Fitting a Nanobody to a Methylobacterium DUF1508 Protein

The chemical problem at this site was one of mixed surfaces. On the target, a DUF1508 domain-containing protein from Methylobacterium, a helix carrying both glutamates and hydrophobic side chains lay beside a beta strand, with loops at either end of the chain. A binder had to cover nonpolar groups while leaving the nearby charges and backbone amides with partners, or with access to water.

The target sequence was: MSENSSTPYTIEISPITKPAGQYQWAIRRNGKLIERSDRPHPTEAKAEASALAAVERSMHSATSGRW

The starting nanobody was: EVQLVESGGGLVQPGGSLRLSCAASGRTSSLLVMAWYRQAPGKGRELVAGIFVSGRTDYADSVKGRFTISRDNAKNTLYLQMNSLRPEDTAVYYCAAQGVRRFSLLSGVHEARDYWGQGTLVTVSS

Here is the predicted structure of the unmutated complex.
């Protein structure tokens, strides 16, 4: 789809060293940083779920006043 | 990779009900949205209903109040409950899913992909 906003998103997940064994995420749209996690996550899976929710929120905020 | 397999289609009388299932397998944890599409003979494929990772749902106007999309995360299965069926609901119904491009230092890059099932035919006719 030529205007599917979910297509231009990337989720980045990386380990944190403080505290060790936890994870952080960032989401980008067309290479531009949109949002970072506001807290560490205990597993990659939980970080990913949190990041997916952030992608969804970003997609819906780009909607022109609809709900 | 993600594979989607639909089931539950068939012949039903107007006013009847059917429940479609879509079994998802593979790396399903990265899916942003799952949806049902349908394609009637001689027409384009149209969105019927979608469900996002948050549980938020969207429906085509033509099915609102009659169809319900749901997802069982434990079974990795998407459902479409279709009630008060009409002849114009006759179509091949497709399960679809959309992933998001993901980078992880541990597992590398996973490209965004759209996934489609094979389709299941629903015929509403007396």
């Amino acid at each position: 789809m030529s205007e599917n906003s979910s297509t231009p998103y990337t989720i980045e997940i990386s380990p944190i060293t403080k505290p060790a064994g936890q994870y952080q995420w960032a989401i980008r749209r067309n290479g531009k940083l949109i949002e970072r996690s506001d807290r560490p996550h205990p597993t990659e899976a939980k970080a990913e779920a949190s990041a997916l929710a952030a992608v969804e929120r970003s997609m819906h905020s780009a909607t022109s006043g609809r709900w | 990779e993600v594979q989607l397999v639909e089931s539950g289609g068939g012949l039903v009388q107007p006013g009847g009900s059917l429940r479609l299932s879509c079994a998802a397998s593979g790396r399903t944890s990265s899916l942003l949205v799952m949806a049902w599409y349908r394609q009637a003979p001689g027409k384009g494929r149209e969105l019927v209903a979608g469900i996002f990772v948050s549980g938020r749902t969207d429906y085509a106007d033509s099915v609102k109040g009659r169809f319900t999309i749901s997802r069982d995360n434990a079974k990795n299965t998407l459902y479409l409950q279709m009630n008060s069926l009409r002849p114009e609901d006759t179509a091949v119904y497709y399960c679809a899913a959309q992933g998001v491009r993901r980078f992880s230092l541990l597992s590398g890059v996973h490209e965004a992909r759209d996934y489609w099932g094979q389709g299941t035919l629903v015929t509403v006719s007396s």

Every structure and outcome here came from a computer's prediction of the interface, and none was measured in a laboratory. Residues were numbered sequentially along each chain, without an antibody numbering scheme. Each variant carried one edit to the binder and was compared with the best design so far, the incumbent.

The first variant was F52W, in CDR2, where the phenylalanine had rested against E56 and H60 of the target helix. It scored far above the starting design and became the incumbent. Tryptophan kept both contacts and added target M59, while binder L32 lost its contact with M59 and binder L105 with target P15. The larger ring probably covered this end of the helix more completely.

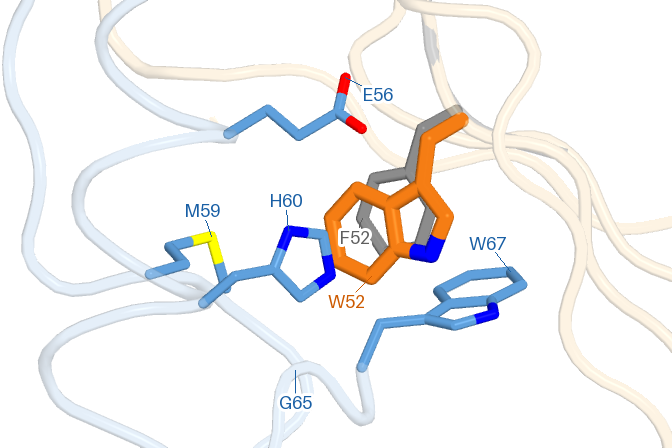
F52W is shown with the old side chain in gray, the new one in orange, and target E56, M59, H60, G65 and W67 in blue. Throughout, dashed lines are the polar contacts of just the one model drawn; the text goes by what most predictions agree on, which may be fewer bonds.

With W52 in place, R101Y changed a CDR3 arginine that lay against target T10 and shared a backbone hydrogen bond with target I11. The variant scored below the incumbent. Tyrosine preserved both interactions, and the binder even gained contacts elsewhere with target M59 and W67, so the contacts did not explain the result.

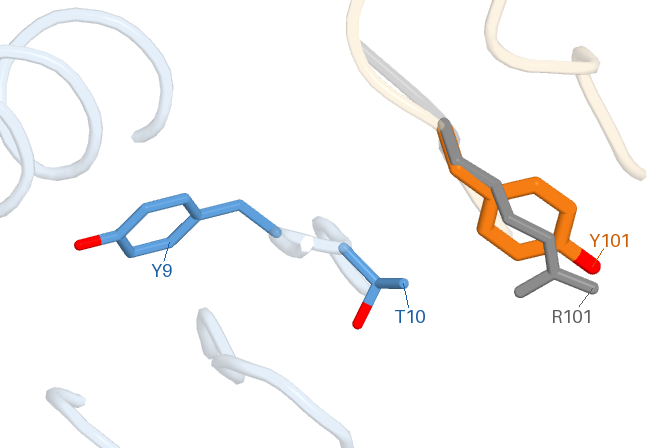
R101Y is shown beside target Y9 and T10.

In CDR1, L31K replaced a leucine that only grazed target L52. This one scored far below the incumbent, and the nanobody could no longer be placed reliably on the target. Since the leucine made so little direct contact, it may have served to hold the loop in shape, a hydrophobic role that a charged lysine would fill poorly.

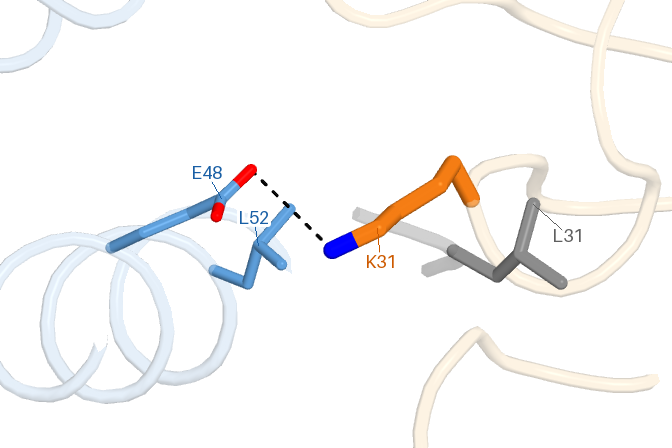
L31K appears with target E48 and L52.

One position earlier, S30V altered a serine in marginal contact with target E48 and L52. It scored below the incumbent. Valine only brushed L52, and the surrounding contacts shifted: binder S29 gained a hydrogen bond to target E48, while binder L32 gained target M59 but lost L52. A branched side chain may have nudged CDR1 out of its earlier fit.

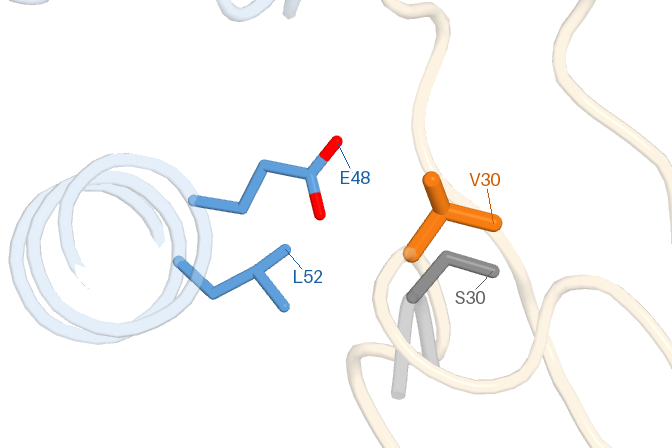
S30V is drawn near target E48 and L52.

At the base of CDR3, A96V enlarged an alanine that sat against W67, the target's terminal tryptophan. The incumbent scored above this variant. Valine had no consistent contact with the target, which suggested that the small alanine had left room for the ring and the extra methyl groups took that room away.

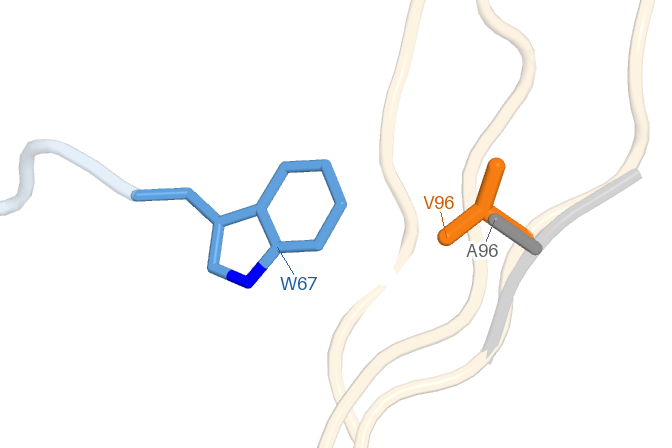
A96V is shown with target W67.

S30R returned to the CDR1 serine at the fringe of target E48 and L52. The result scored below the incumbent. Arginine lay along E48 and formed a salt bridge with it, but binder L32 again lost target L52. Both larger residues at position 30 thus cost the same hydrophobic contact, and a new ion pair apparently did not make up for the disturbance.

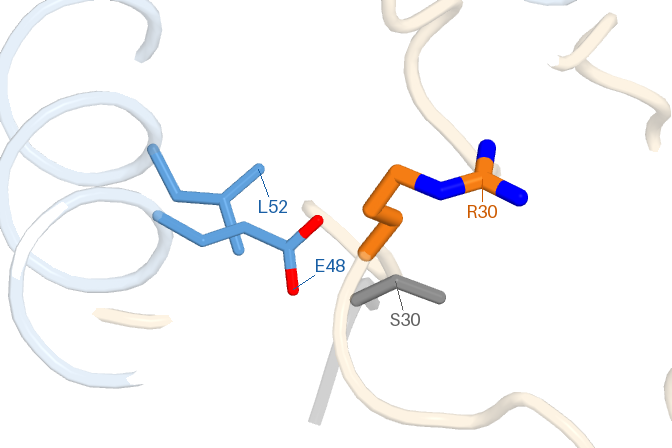
S30R appears beside target E48 and L52.

In CDR3, R102V replaced an arginine that touched target I11, I13 and E48 and made a salt bridge with that glutamate. The variant scored above the incumbent and took its place, carrying W52 and V102 forward. Valine still touched I11 and E48, without the salt bridge. Elsewhere, binder L32 regained target M59, and binder L47 and D58 met target W67. Valine favors an extended backbone, so it plausibly steadied the stretch of CDR3 that paired with the target strand.

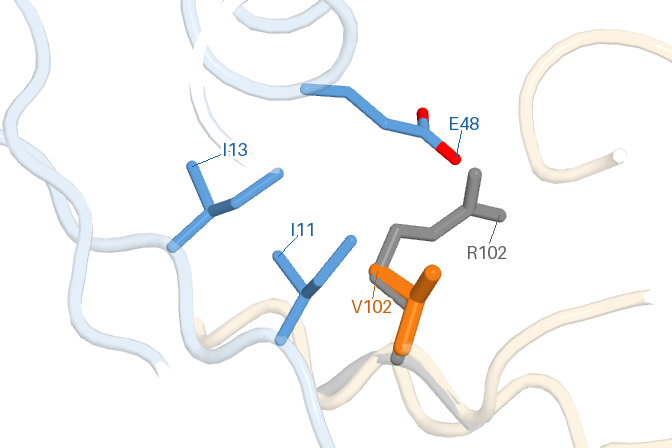
R102V is drawn among target I11, I13 and E48.

Back in CDR2, V53Y changed a valine nestled against target L52 and E56. It scored below the new incumbent. Tyrosine reached target A49, L52 and A53, and its backbone formed a hydrogen bond to E56. The wider reach brought no advantage, perhaps because the ring fitted less comfortably against the helix than the compact valine had.

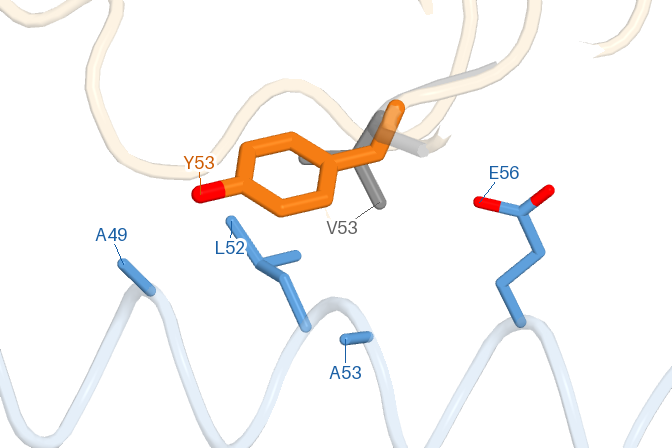
V53Y is shown with target A49, L52, A53 and E56.

R101Y then came up with V102 beside it, the arginine still touching target T10 and pairing with the backbone of I11. Once more it scored below the incumbent, with the same contacts retained. Losing a positive charge near an acidic target might have mattered, although no salt bridge supported that reading.

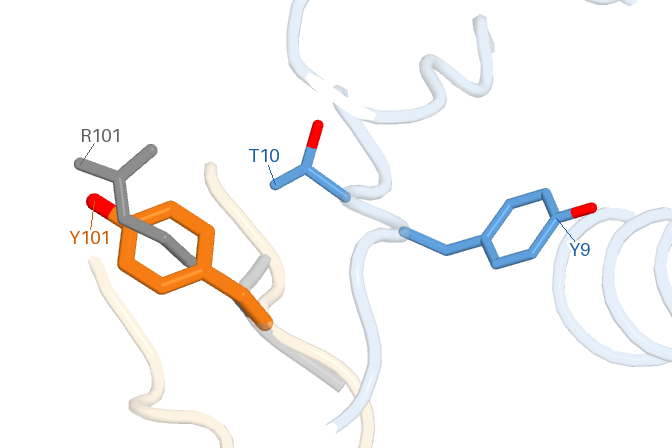
R101Y appears with target Y9 and T10.

Farther along CDR3, F103E replaced a phenylalanine whose side chain lay against target E12 and whose backbone was hydrogen bonded to those of target I11 and I13. This variant scored above the incumbent, so E103 was carried forward with W52 and V102. Glutamate kept the backbone bonds and touched target T10, though it sat near the like charge of E12. Binder Y37 gained target W67 as binder D58 lost it, and binder W52 reached target G65. A flexible polar side chain may have suited this position better than an aromatic ring, despite the possible repulsion.

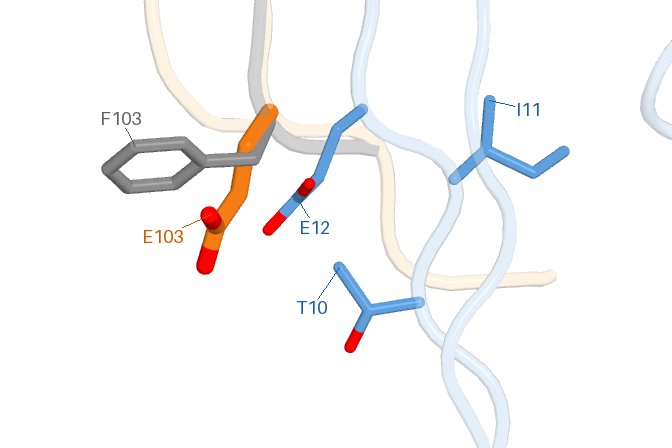
F103E is drawn alongside target T10, I11 and E12.

Next door, V102P changed the valine that now rested on target I11. The variant scored far below the incumbent, and no dependable arrangement of the complex emerged. Proline restricts the backbone and lacks an amide hydrogen, so it probably distorted the segment in which binder residues 101 and 103 paired with the target strand.

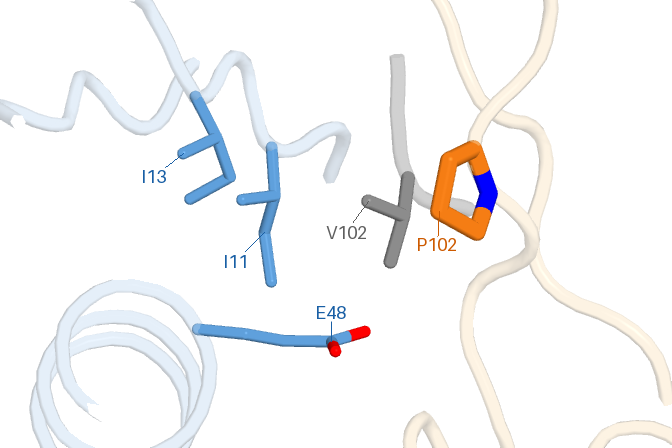
V102P is shown with target I11, I13 and E48.

Q98E put a charge on a CDR3 position where glutamine had touched target S6. It scored about level with the incumbent, which stayed. Glutamate formed hydrogen bonds with target S5 and S6 and with the backbone of S6 and T7, while binder W52 lost target G65. Bonds to a presumably mobile loop may have done little more than repay the cost of ordering it and displacing water.

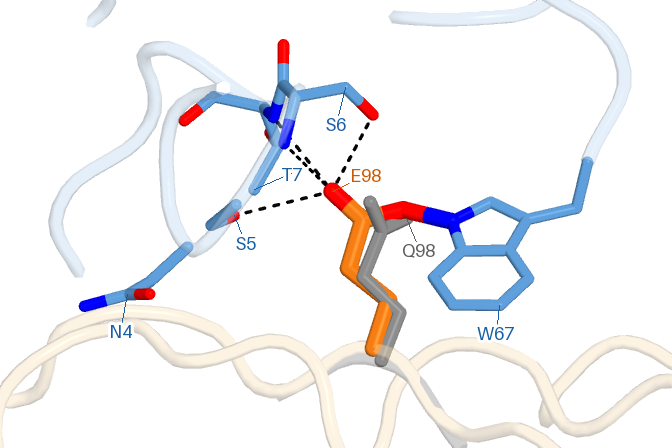
Q98E appears with target N4, S5, S6, T7 and W67.

In CDR1, S29I replaced another serine that only skimmed target E48 and L52. It scored far below the incumbent, and the position of the binder became uncertain. The serine's faint contacts could not account for so large a change. The loop may instead have needed a small or polar residue there to keep its shape.

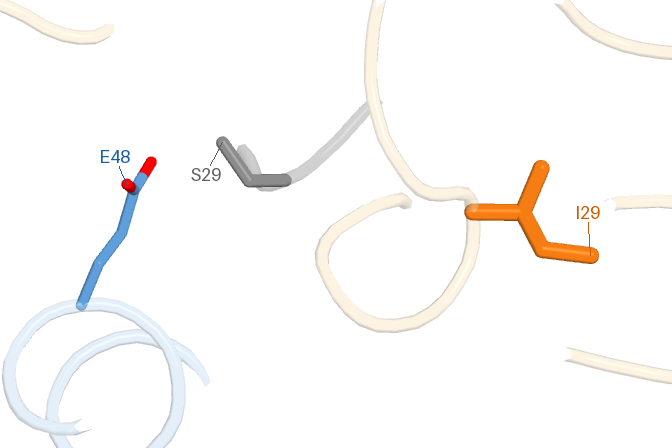
S29I is laid onto the earlier design's pose, near target E48.

S107K changed a CDR3 serine that was hydrogen bonded to target E44. The two designs scored about the same, and serine was retained. Lysine lay against E44 without forming a salt bridge, and binder L106 lost target Y23. Opposite charges in proximity seemed to offer no net gain here.

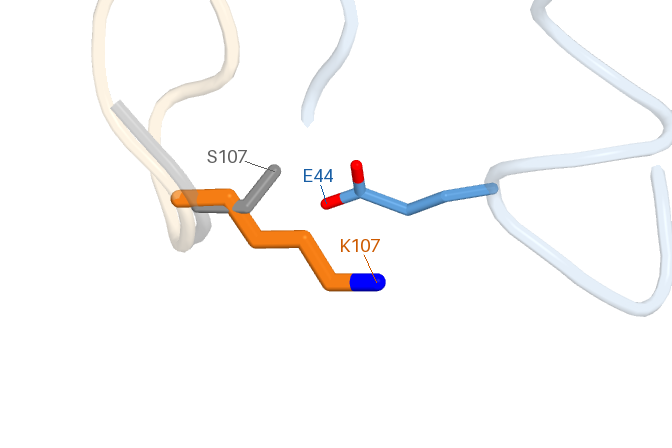
S107K is drawn beside target E44.

E103K reversed the charge of the CDR3 glutamate that touched target T10, sat near E12 and paired with I11 and I13. It scored on a par with the incumbent and was not adopted. Lysine kept the backbone bonds and leaned on target E12, while binder W52 lost target G65. Because either charge served, the earlier gain at this position more likely came from exchanging phenylalanine for a polar residue than from negative charge itself.

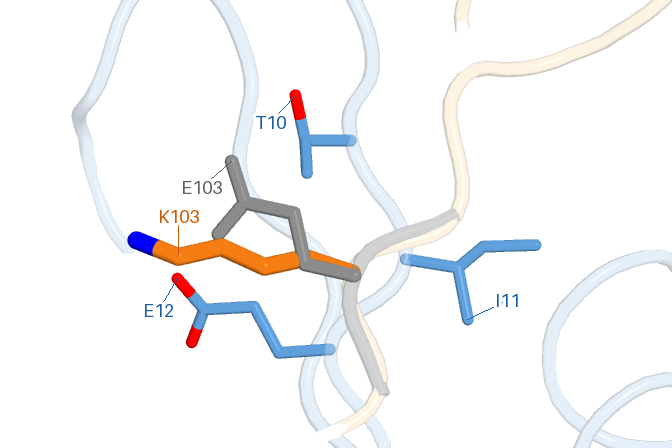
E103K is shown alongside target T10, I11 and E12.

L105S shortened a CDR3 leucine that covered target S14 and P15 and shared a backbone hydrogen bond with target I13. The variant scored neither above nor below the incumbent to any clear degree, so leucine remained. Serine lost P15 but kept S14 and the backbone bond, suggesting that the main chain mattered more here than the side chain.

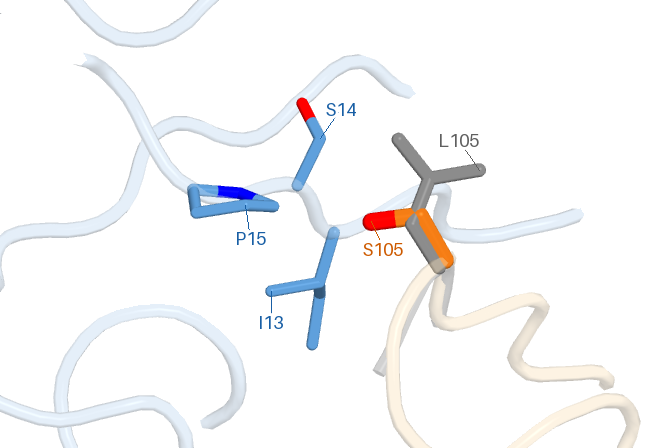
L105S appears with target I13, S14 and P15.

At the adjacent CDR3 position, L106R replaced a leucine lying against target P15 and Y23. It scored roughly even with the incumbent and was left aside. Arginine exchanged that packing for a hydrogen bond to Y23, apparently a fair trade at the rim of the interface.

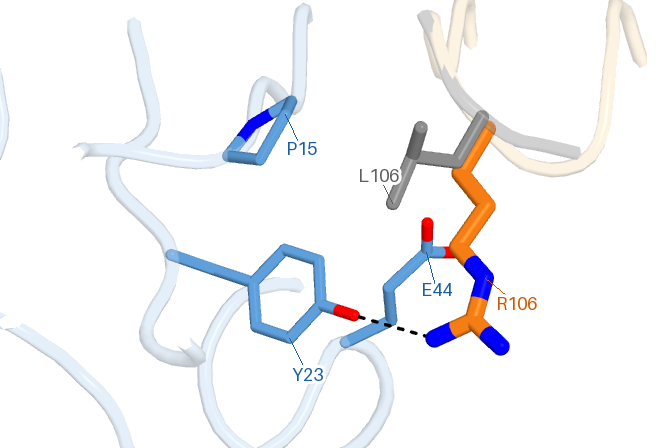
L106R is drawn near target P15, Y23 and E44.

In CDR1, V33L lengthened a valine that touched target W67. This variant scored much like the incumbent, which kept its place. Leucine still met W67, but binder Y37 no longer did, so the longer side chain may simply have redistributed the contact around the ring.

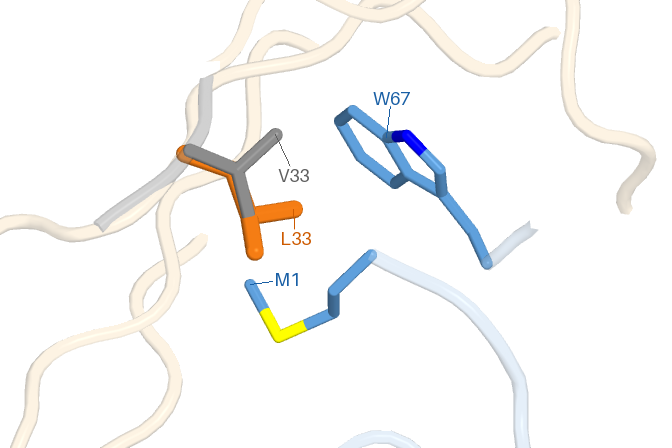
V33L is shown with target M1 and W67.

The best design overall carried F52W, R102V and F103E. It scored far above the start, and its interface was predicted with confidence.

Its sequence was: EVQLVESGGGLVQPGGSLRLSCAASGRTSSLLVMAWYRQAPGKGRELVAGIWVSGRTDYADSVKGRFTISRDNAKNTLYLQMNSLRPEDTAVYYCAAQGVRVESLLSGVHEARDYWGQGTLVTVSS

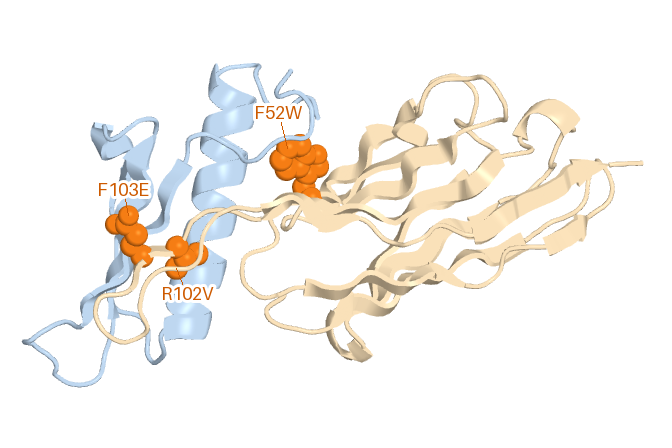
The whole final complex is shown with the target in pale blue, the binder in pale orange, and the side chains that differ from the start as orange spheres.

Taken together, the predictions favored a binder that engaged the target's helix, strand and terminal tryptophan at once. Against the helix, they preferred a large aromatic at binder position 52, spanning target E56, M59 and H60, and a compact valine over tyrosine at 53. Binder L32 covered the hydrophobic patch of target L52, V55 and M59, while binder S54 and R27 supplied polar partners for target E56 and E48. Target W67 rested among binder V33, A35, Y37, L47 and W52, and alanine was preferred to valine at binder position 96.

Along the strand, the predictions favored backbone pairing of binder residues 101, 103 and 105 with target I11 and I13, supported by the hydrophobic binder V100. The preferred side chains were arginine over tyrosine at 101, valine at 102, and a polar residue of either charge at 103. Binder positions 33, 98 and 105 to 107 tolerated the alternatives tried. The things to avoid, as modelled, were proline within the pairing segment, lysine in place of binder L31, and bulky replacements for binder S29 and S30, even though those CDR1 residues had hardly met the target.